# Designing a minibinder for a DUF86 domain-containing protein

The target is a DUF86 domain-containing protein from Candidatus Roizmanbacteria, or possibly one domain of it.

Target sequence: MKRKGLERIIHIKECIEKILNATRTTTRAGLENDDILFTALTRWIEIIGEAAKYVPDEIVSAFPQIPWKEMAGMRDIVAHDYDDVDVDEIWNVVQKDIPLLKTELDKIPIT

Starting binder sequence: MSEEEEREAIAREIEEKLNVPQILVQAVLRKRLRFVKAQLDAVDASGLSEEEKEEEKAELRRLADGFKAESDAAMAVINEARDALN

Here is the predicted structure of the unmutated complex.
């Protein structure tokens, strides 16, 4: 597996861990009312989506059960129009998508 | 670790440090825009005439646009630094 492709996967997994650690005890209301946490989550989600776009086709083809296209589309959830950033969308990504992605990405051999 | 791997690790560490100012710029913007939203709600709940309400809301929207423009300018500087590291 190419070293550059593994670097993209490592970066995605690091952002996933940051999200999980930051939200371990967070409620939806806590998320909505903490501007630093909310913005950090949007940034990490943006990084995940951007990095996913550049995962080599070799890796994508080898792990077709991972929703690569949906992962790349996560960047669109954090559109730069601040009035349109939906707290519920961020909350759902954190609560549903992120744990699923962790489980599937942990199956990729990194060493 | 090869010298190239060490250089790549250092570059990634610097890029990660650039996330902090980006998060802070955007958090400040979010806080400012929540303030504007509260002011818009207060105008709607006021006893002002409909014409006076629209005038006040137009002013508040211009203020929000200014906050967005300032945030965009700060982000452009951050993104220039990020691009220079890549």
């Amino acid at each position: 597996m190419k070293r550059k492709g593994l670097e993209r996967i490592i970066h995605i997994k690091e952002c996933i861990e940051k999200i999980l650690n930051a939200t371990r005890t967070t409620t939806r209301a806590g998320l909505e009312n903490d501007d630093i946490l909310f913005t950090a989550l949007t940034r990490w989600i943006e990084i995940i989506g951007e990095a996913a776009k550049y995962v080599p086709d070799e890796i994508v083809s080898a792990f077709p059960q991972i929703p690569w296209k949906e992962m790349a589309g996560m960047r669109d959830i954090v559109a730069h129009d601040y009035d349109d950033v939906d707290v519920d969308e961020i909350w759902n990504v954190v609560q549903k998508d992120i744990p699923l992605l962790k489980t599937e990405l942990d199956k990729i051999p990194i060493t | 670790m090869s010298e190239e791997e060490e250089r790549e690790a250092i570059a990634r560490e610097i890029e990660e440090k650039l996330n902090v100012p980006q998060i802070l710029v955007q958090a400040v913007l979010r806080k400012r825009l929540r303030f504007v939203k509260a002011q818009l709600d207060a105008v709607d709940a006021s006893g002002l005439s409909e014409e006076e309400k629209e005038e006040e809301k137009a002013e508040l929207r211009r203020l929000a646009d200014g906050f967005k423009a300032e945030s965009d300018a700060a982000m452009a500087v951050i993104n220039e630094a990020r691009d220079a590291l890549n």

All structures and binding effects described here come from computation, and none has been measured.

## Around target Thr39 and Arg43

Binder Arg82, in helix 2, lies close to another positive charge, target Arg43. What does p.Arg82Trp do? It is predicted to impair binding severely relative to the template, meaning the best design so far, which here is the starting binder. The mutant cannot be placed reliably on the target. Removing a repulsion sounds helpful, but tryptophan may be too bulky, or the arginine may have a role that its contacts do not reveal.

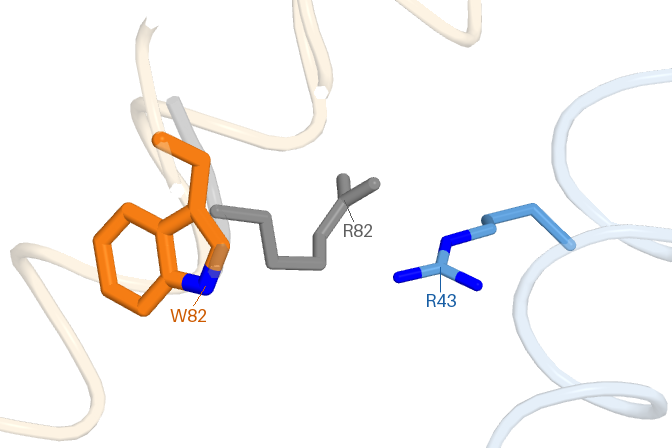
The p.Arg82Trp mutant laid onto the template's pose near target Arg43, with the old side chain gray, the new one orange and target residues blue. Here and below, any dashes link polar atoms that lie close in one sampled model; the text follows the consensus of the predictions, so the two can differ.

Binder Ala27, in helix 1, nestles against target Asp35, Ile36 and Thr39. How does the larger side chain of p.Ala27Ile fare there? The mutant underperforms badly in silico, and no trustworthy complex emerges. Probably the helix sits so close to the target that a branched side chain has nowhere to go.

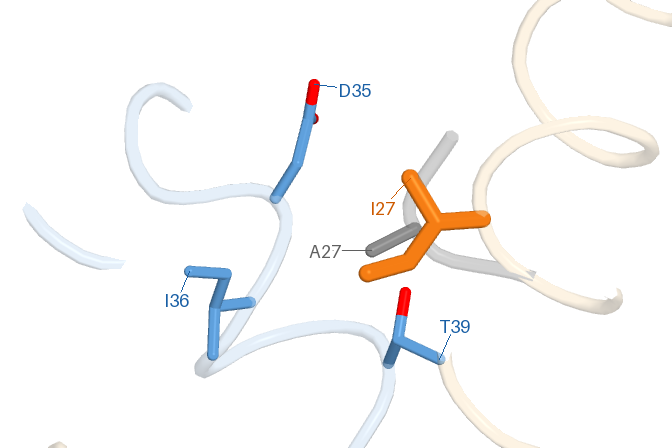
The p.Ala27Ile substitution with target Asp35, Ile36 and Thr39.

One turn earlier, binder Ile23 rests against target Thr39, Ala40 and Arg43. What happens when p.Ile23Val trims away one carbon? This is predicted to impair binding greatly, leaving the binder's position uncertain. Valine is still hydrophobic and branched, so the likely problem is that it fills too little of the space between those three residues.

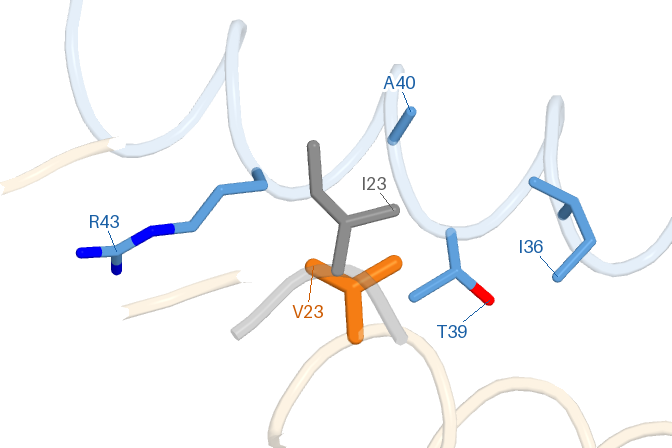
The p.Ile23Val substitution with target Ile36, Thr39, Ala40 and Arg43.

## The early turns of helix 1

Binder Glu16 hydrogen-bonds to target His11 and forms a salt bridge with target Lys18, but also approaches the negative target Glu14. What comes of shortening it with p.Glu16Asp? The mutant outperforms in silico and becomes the template. Asp16 keeps the bond to His11 while losing both the salt bridge and the close approach to Glu14. Elsewhere, binder Arg30 now lies against target Asp35. The shorter acid may serve the histidine with less repulsion.

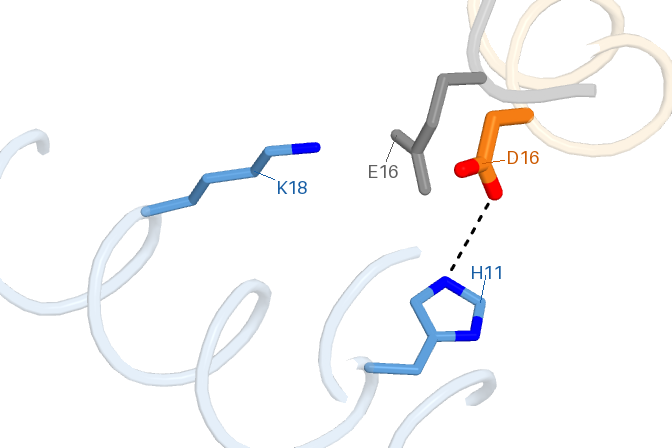
The p.Glu16Asp substitution with target His11 and Lys18.

Binder Glu5 paired with target Arg3 in the starting design, but has no consistent partner in this template. Does reversing its charge with p.Glu5Arg matter? Predicted binding is about the same, and the template stands. Arg5 sits near the like charge of target Arg3, and binder Lys68 loses its packing against target Tyr82. This end of the helix is probably too loosely engaged for the charge to count.

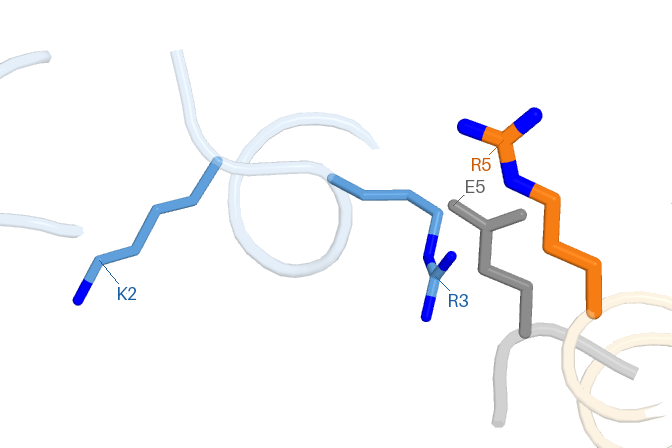
The p.Glu5Arg substitution with target Lys2 and Arg3.

Binder Glu8 forms a salt bridge with target Lys4. What if p.Glu8Met puts a nonpolar chain in its place? The mutant performs much like the template in silico and is not kept. Met8 lies along target Lys4 and Glu7, while binder Lys68 again stops packing against target Tyr82. The new contact may offset the lost ion pair, or neither may contribute much.

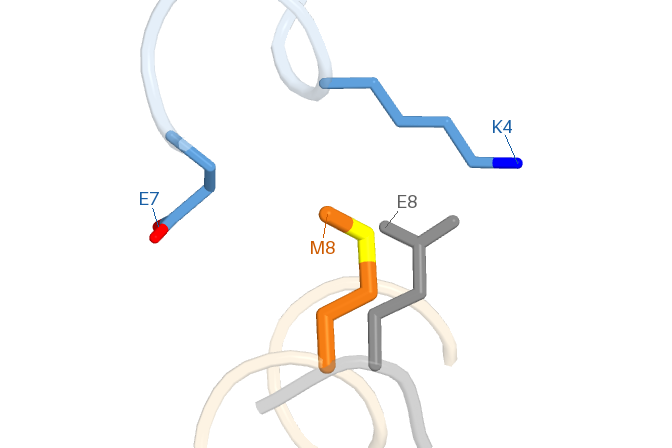
The p.Glu8Met substitution with target Lys4 and Glu7.

## From target Glu32 to Arg43 and His11

Binder Arg30 hydrogen-bonds to the backbone of target Glu32, lies against target Asp35 and Phe38, and forms a salt bridge with that aspartate. How does p.Arg30Lys, which preserves the charge, compare? It underperforms by a wide margin in silico, with no dependable binding arrangement. Arginine's flat guanidinium group can donate hydrogen bonds in several directions, and lysine's single amino group probably cannot serve all these partners at once.

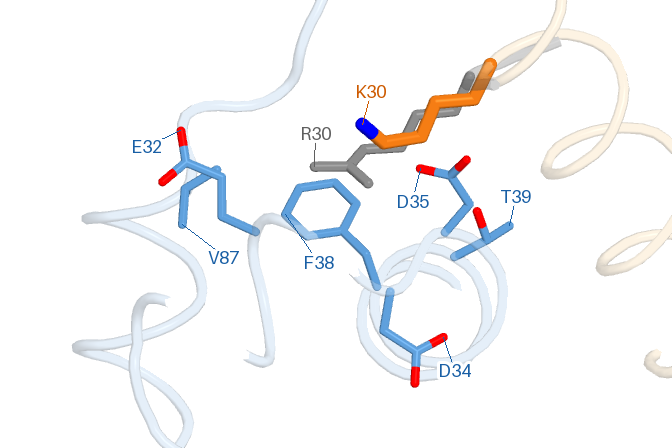
The p.Arg30Lys substitution with target Glu32, Asp34, Asp35, Phe38, Thr39 and Val87.

Binder Gln22 leans against target Arg43. What follows when p.Gln22Glu puts a negative charge beside that arginine? The substitution is predicted to impair binding sharply. Glu22 keeps the packing and does form a salt bridge with Arg43, but binder Asn19 no longer packs against it. The new pairing may draw the arginine out of a better arrangement, or cost too much in shed water. A new salt bridge need not be a net gain.

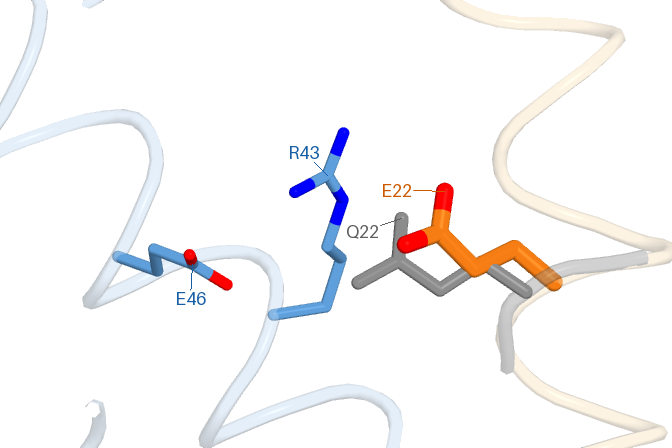
The p.Gln22Glu substitution with target Arg43 and Glu46.

Binder Ala27 touches an acid, target Asp35, as well as target Ile36 and Thr39. What does a positive charge bring, through p.Ala27Arg? The mutant falls far below the template in silico and has no well-defined place on the target. As with isoleucine, size is the likely obstacle, and any attraction to Asp35 seems unable to make up for it.

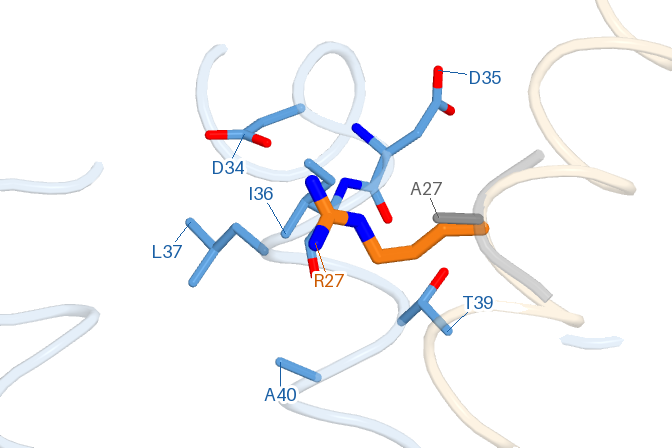
The p.Ala27Arg mutant laid onto the template's pose, with target Asp34, Asp35, Ile36, Leu37, Thr39 and Ala40.

Binder Asp16 holds a hydrogen bond to target His11. How does a small, neutral hydroxyl compare, in p.Asp16Ser? Binding is predicted to be heavily impaired, and the complex cannot be modelled with confidence. Glutamate and aspartate both reach His11, so serine may be too short, or may lack a charge that this template needs.

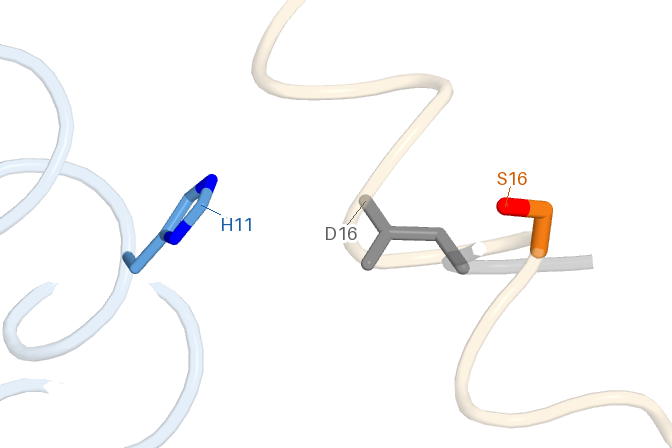
The p.Asp16Ser substitution with target His11.

Binder Arg82 still sits near the positive target Arg43. What about p.Arg82Met, which is neutral but slimmer and more flexible than tryptophan? This mutant also underperforms drastically in silico, without a credible docking position. Bulk alone therefore seems a poor explanation. Both replacements are hydrophobic and uncharged, which suggests that polarity or charge matters here, though the contacts do not show why.

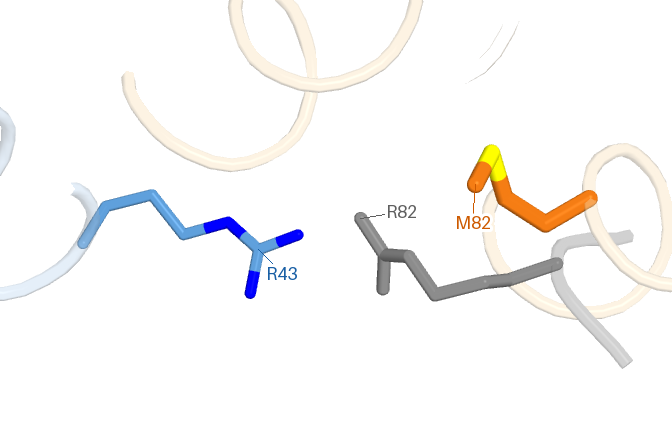
The p.Arg82Met substitution with target Arg43.

Lysine has a narrower tip than arginine. How does p.Ala27Lys fare where binder Ala27 meets target Asp35, Ile36 and Thr39? It is predicted to impair binding severely, and the binder's placement is again unresolved. Branched or straight, charged or nonpolar, these replacements are all larger than alanine, which points to a lack of room.

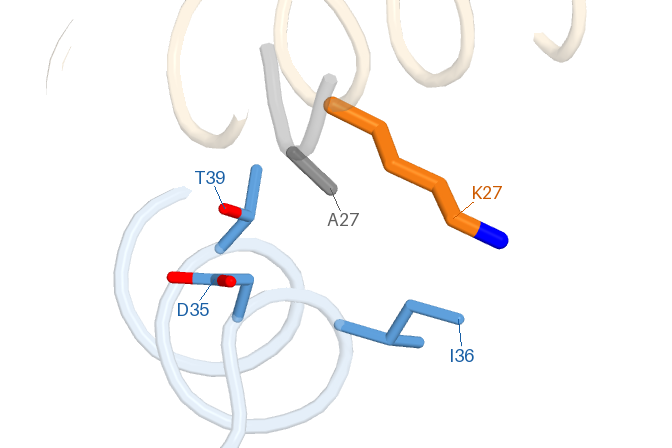
The p.Ala27Lys mutant laid onto the template's pose, with target Asp35, Ile36 and Thr39.

Binder Ile23 contacts the positive target Arg43 along with target Thr39 and Ala40. What is the effect of an acid there, p.Ile23Glu? The mutant underperforms greatly in silico, and no convincing complex forms. Glutamate would probably bury a charge where nonpolar packing is needed. Taken with the valine result, this suggests that the site needs both the size and the hydrophobicity of isoleucine.

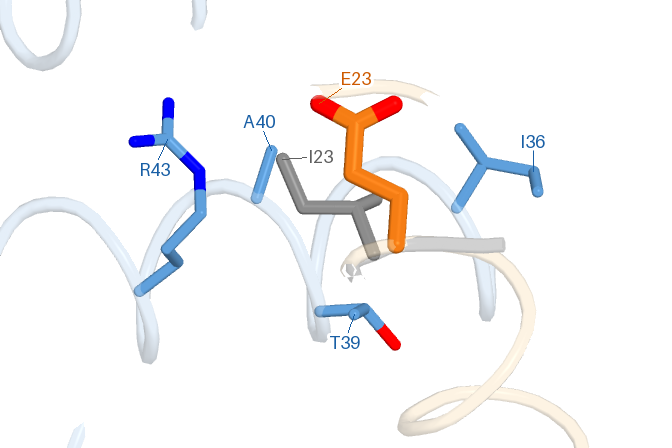
The p.Ile23Glu substitution with target Ile36, Thr39, Ala40 and Arg43.

## Helix 2 and the margins of helix 1

Binder Ser71, in helix 2, only grazes target Tyr82. Does p.Ser71Asn make a difference? It is predicted to improve binding, and this mutant, which also carries Asp16, becomes the template. Asn71 has no lasting contact with the target, although binder Asp16 now also packs against target His11. The contacts at position 71 do not explain the gain, which may come from a small shift in how the helices sit.

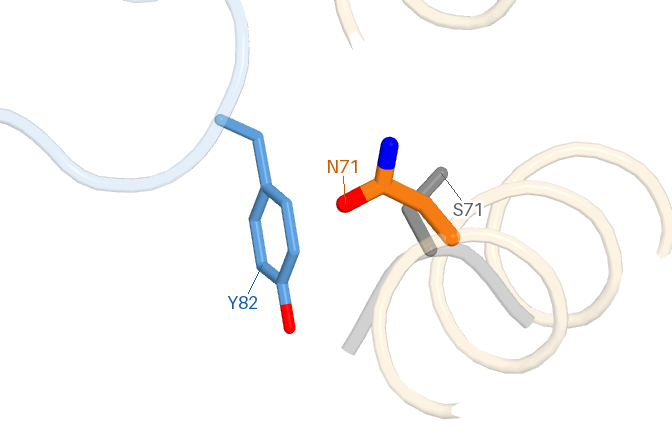
The p.Ser71Asn substitution with target Tyr82.

Binder Arg34, in helix 1, forms a salt bridge with target Asp35. What happens when p.Arg34Met keeps a long chain but removes the charge? The mutant underperforms markedly in silico. Met34 finds no steady partner. Binder Asp16 gains a salt bridge with target Lys18 but stops packing against target His11, and binder Asp72 loses its packing with target Tyr82. The ion pair with Asp35 probably helps hold the whole binder in register.

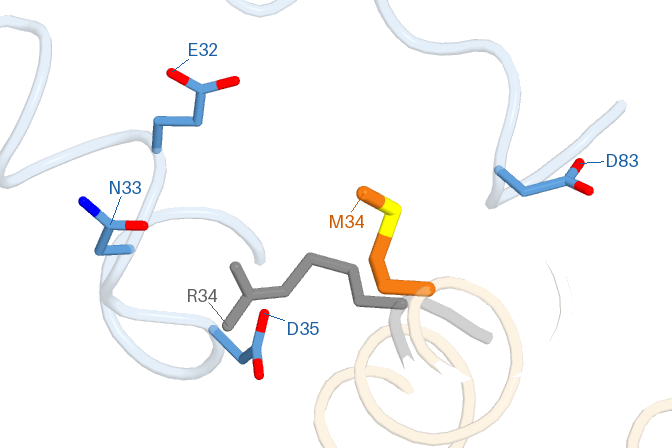
The p.Arg34Met substitution with target Glu32, Asn33, Asp35 and Asp83.

Binder Pro21 lies within helix 1 and makes no consistent contact with the target. What does p.Pro21Ile do? The mutant outperforms in silico and takes over as the template. Ile21 has no steady target contact either, but its neighbours gain some: binder Glu15 forms a salt bridge with target Arg43, the backbone of binder Ile23 hydrogen-bonds to target Thr39, and binder Leu24 meets target Ile36. Meanwhile binder Asp16 loses its contacts with target His11 and its proximity to target Glu14. Proline lacks a backbone NH and tends to kink a helix, so replacing it plausibly lets helix 1 lie more closely along the target.

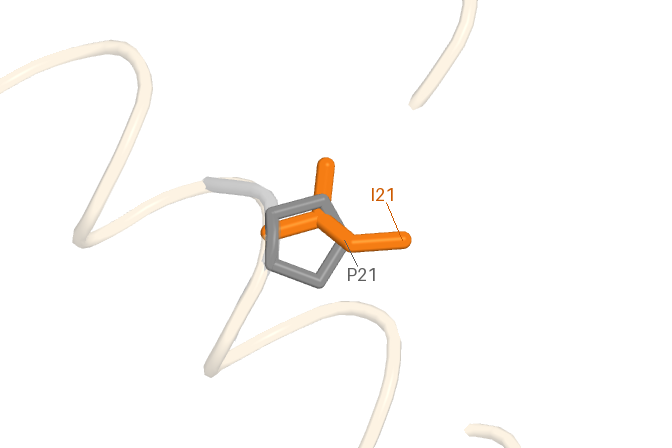
The p.Pro21Ile substitution, with no target residue close enough to be drawn.

In this template, binder Glu5 again forms a salt bridge with target Arg3. How does the short, neutral side chain of p.Glu5Thr compare? Predicted binding is essentially unchanged, and the template is retained. Thr5 only brushes Arg3. As the arginine mutant also suggested, this peripheral ion pair probably contributes little.

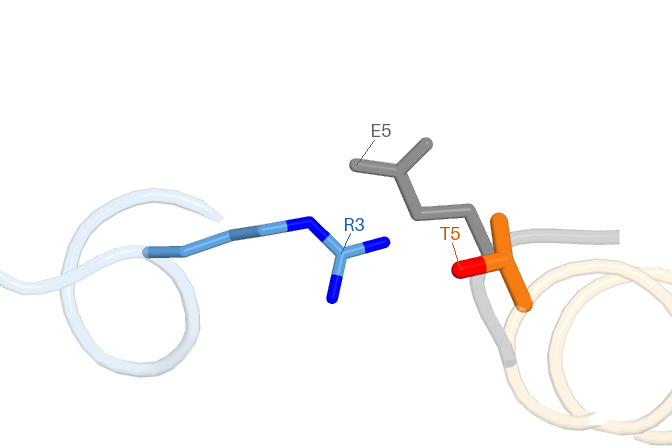
The p.Glu5Thr substitution with target Arg3.

## The interface as a whole

The best design combines p.Glu16Asp, p.Pro21Ile and p.Ser71Asn. It far outperforms the starting binder in silico, and its interface is predicted with confidence.

Final binder sequence: MSEEEEREAIAREIEDKLNVIQILVQAVLRKRLRFVKAQLDAVDASGLSEEEKEEEKAELRRLADGFKAENDAAMAVINEARDALN

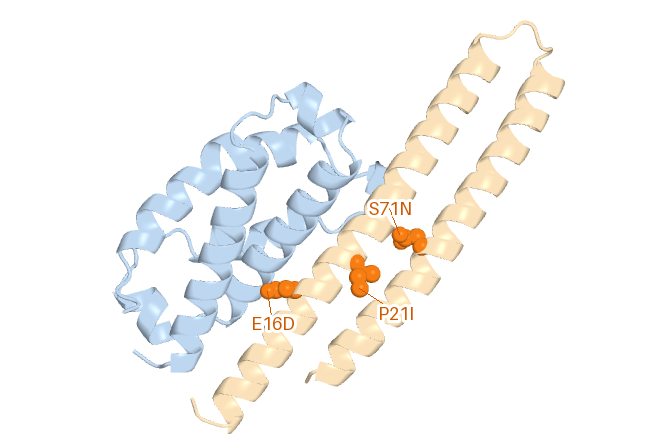
The whole final complex, with the target pale blue, the binder pale orange and the side chains that differ from the start shown as orange spheres.

So what does this target want from a binder? The predictions favor a helix, uninterrupted by proline at position 21, lying along target Asp35, Ile36, Thr39, Ala40 and Arg43. At its centre they favor isoleucine at binder position 23 for nonpolar packing and a small alanine at 27 for close approach. Binder Leu24 and Gln26 add packing, though neither was varied.

Toward target Asp35, the predictions favor arginine at binder positions 30 and 34, with Arg30 also reaching target Phe38 and the backbone of target Glu32. Beside target Arg43 they favor neutral glutamine at binder position 22, while binder Asn19 and Glu15 supply a hydrogen bond and a salt bridge. They also favor aspartate at binder position 16, asparagine at 71 and arginine at 82, for reasons the final contacts leave unclear. Binder positions 5 and 8 appear tolerant.

The changes that the predictions disfavor are enlarging binder Ala27, shrinking or charging Ile23, putting an acid at 22 or serine at 16, trading Arg30 for lysine, and making Arg34 or Arg82 hydrophobic.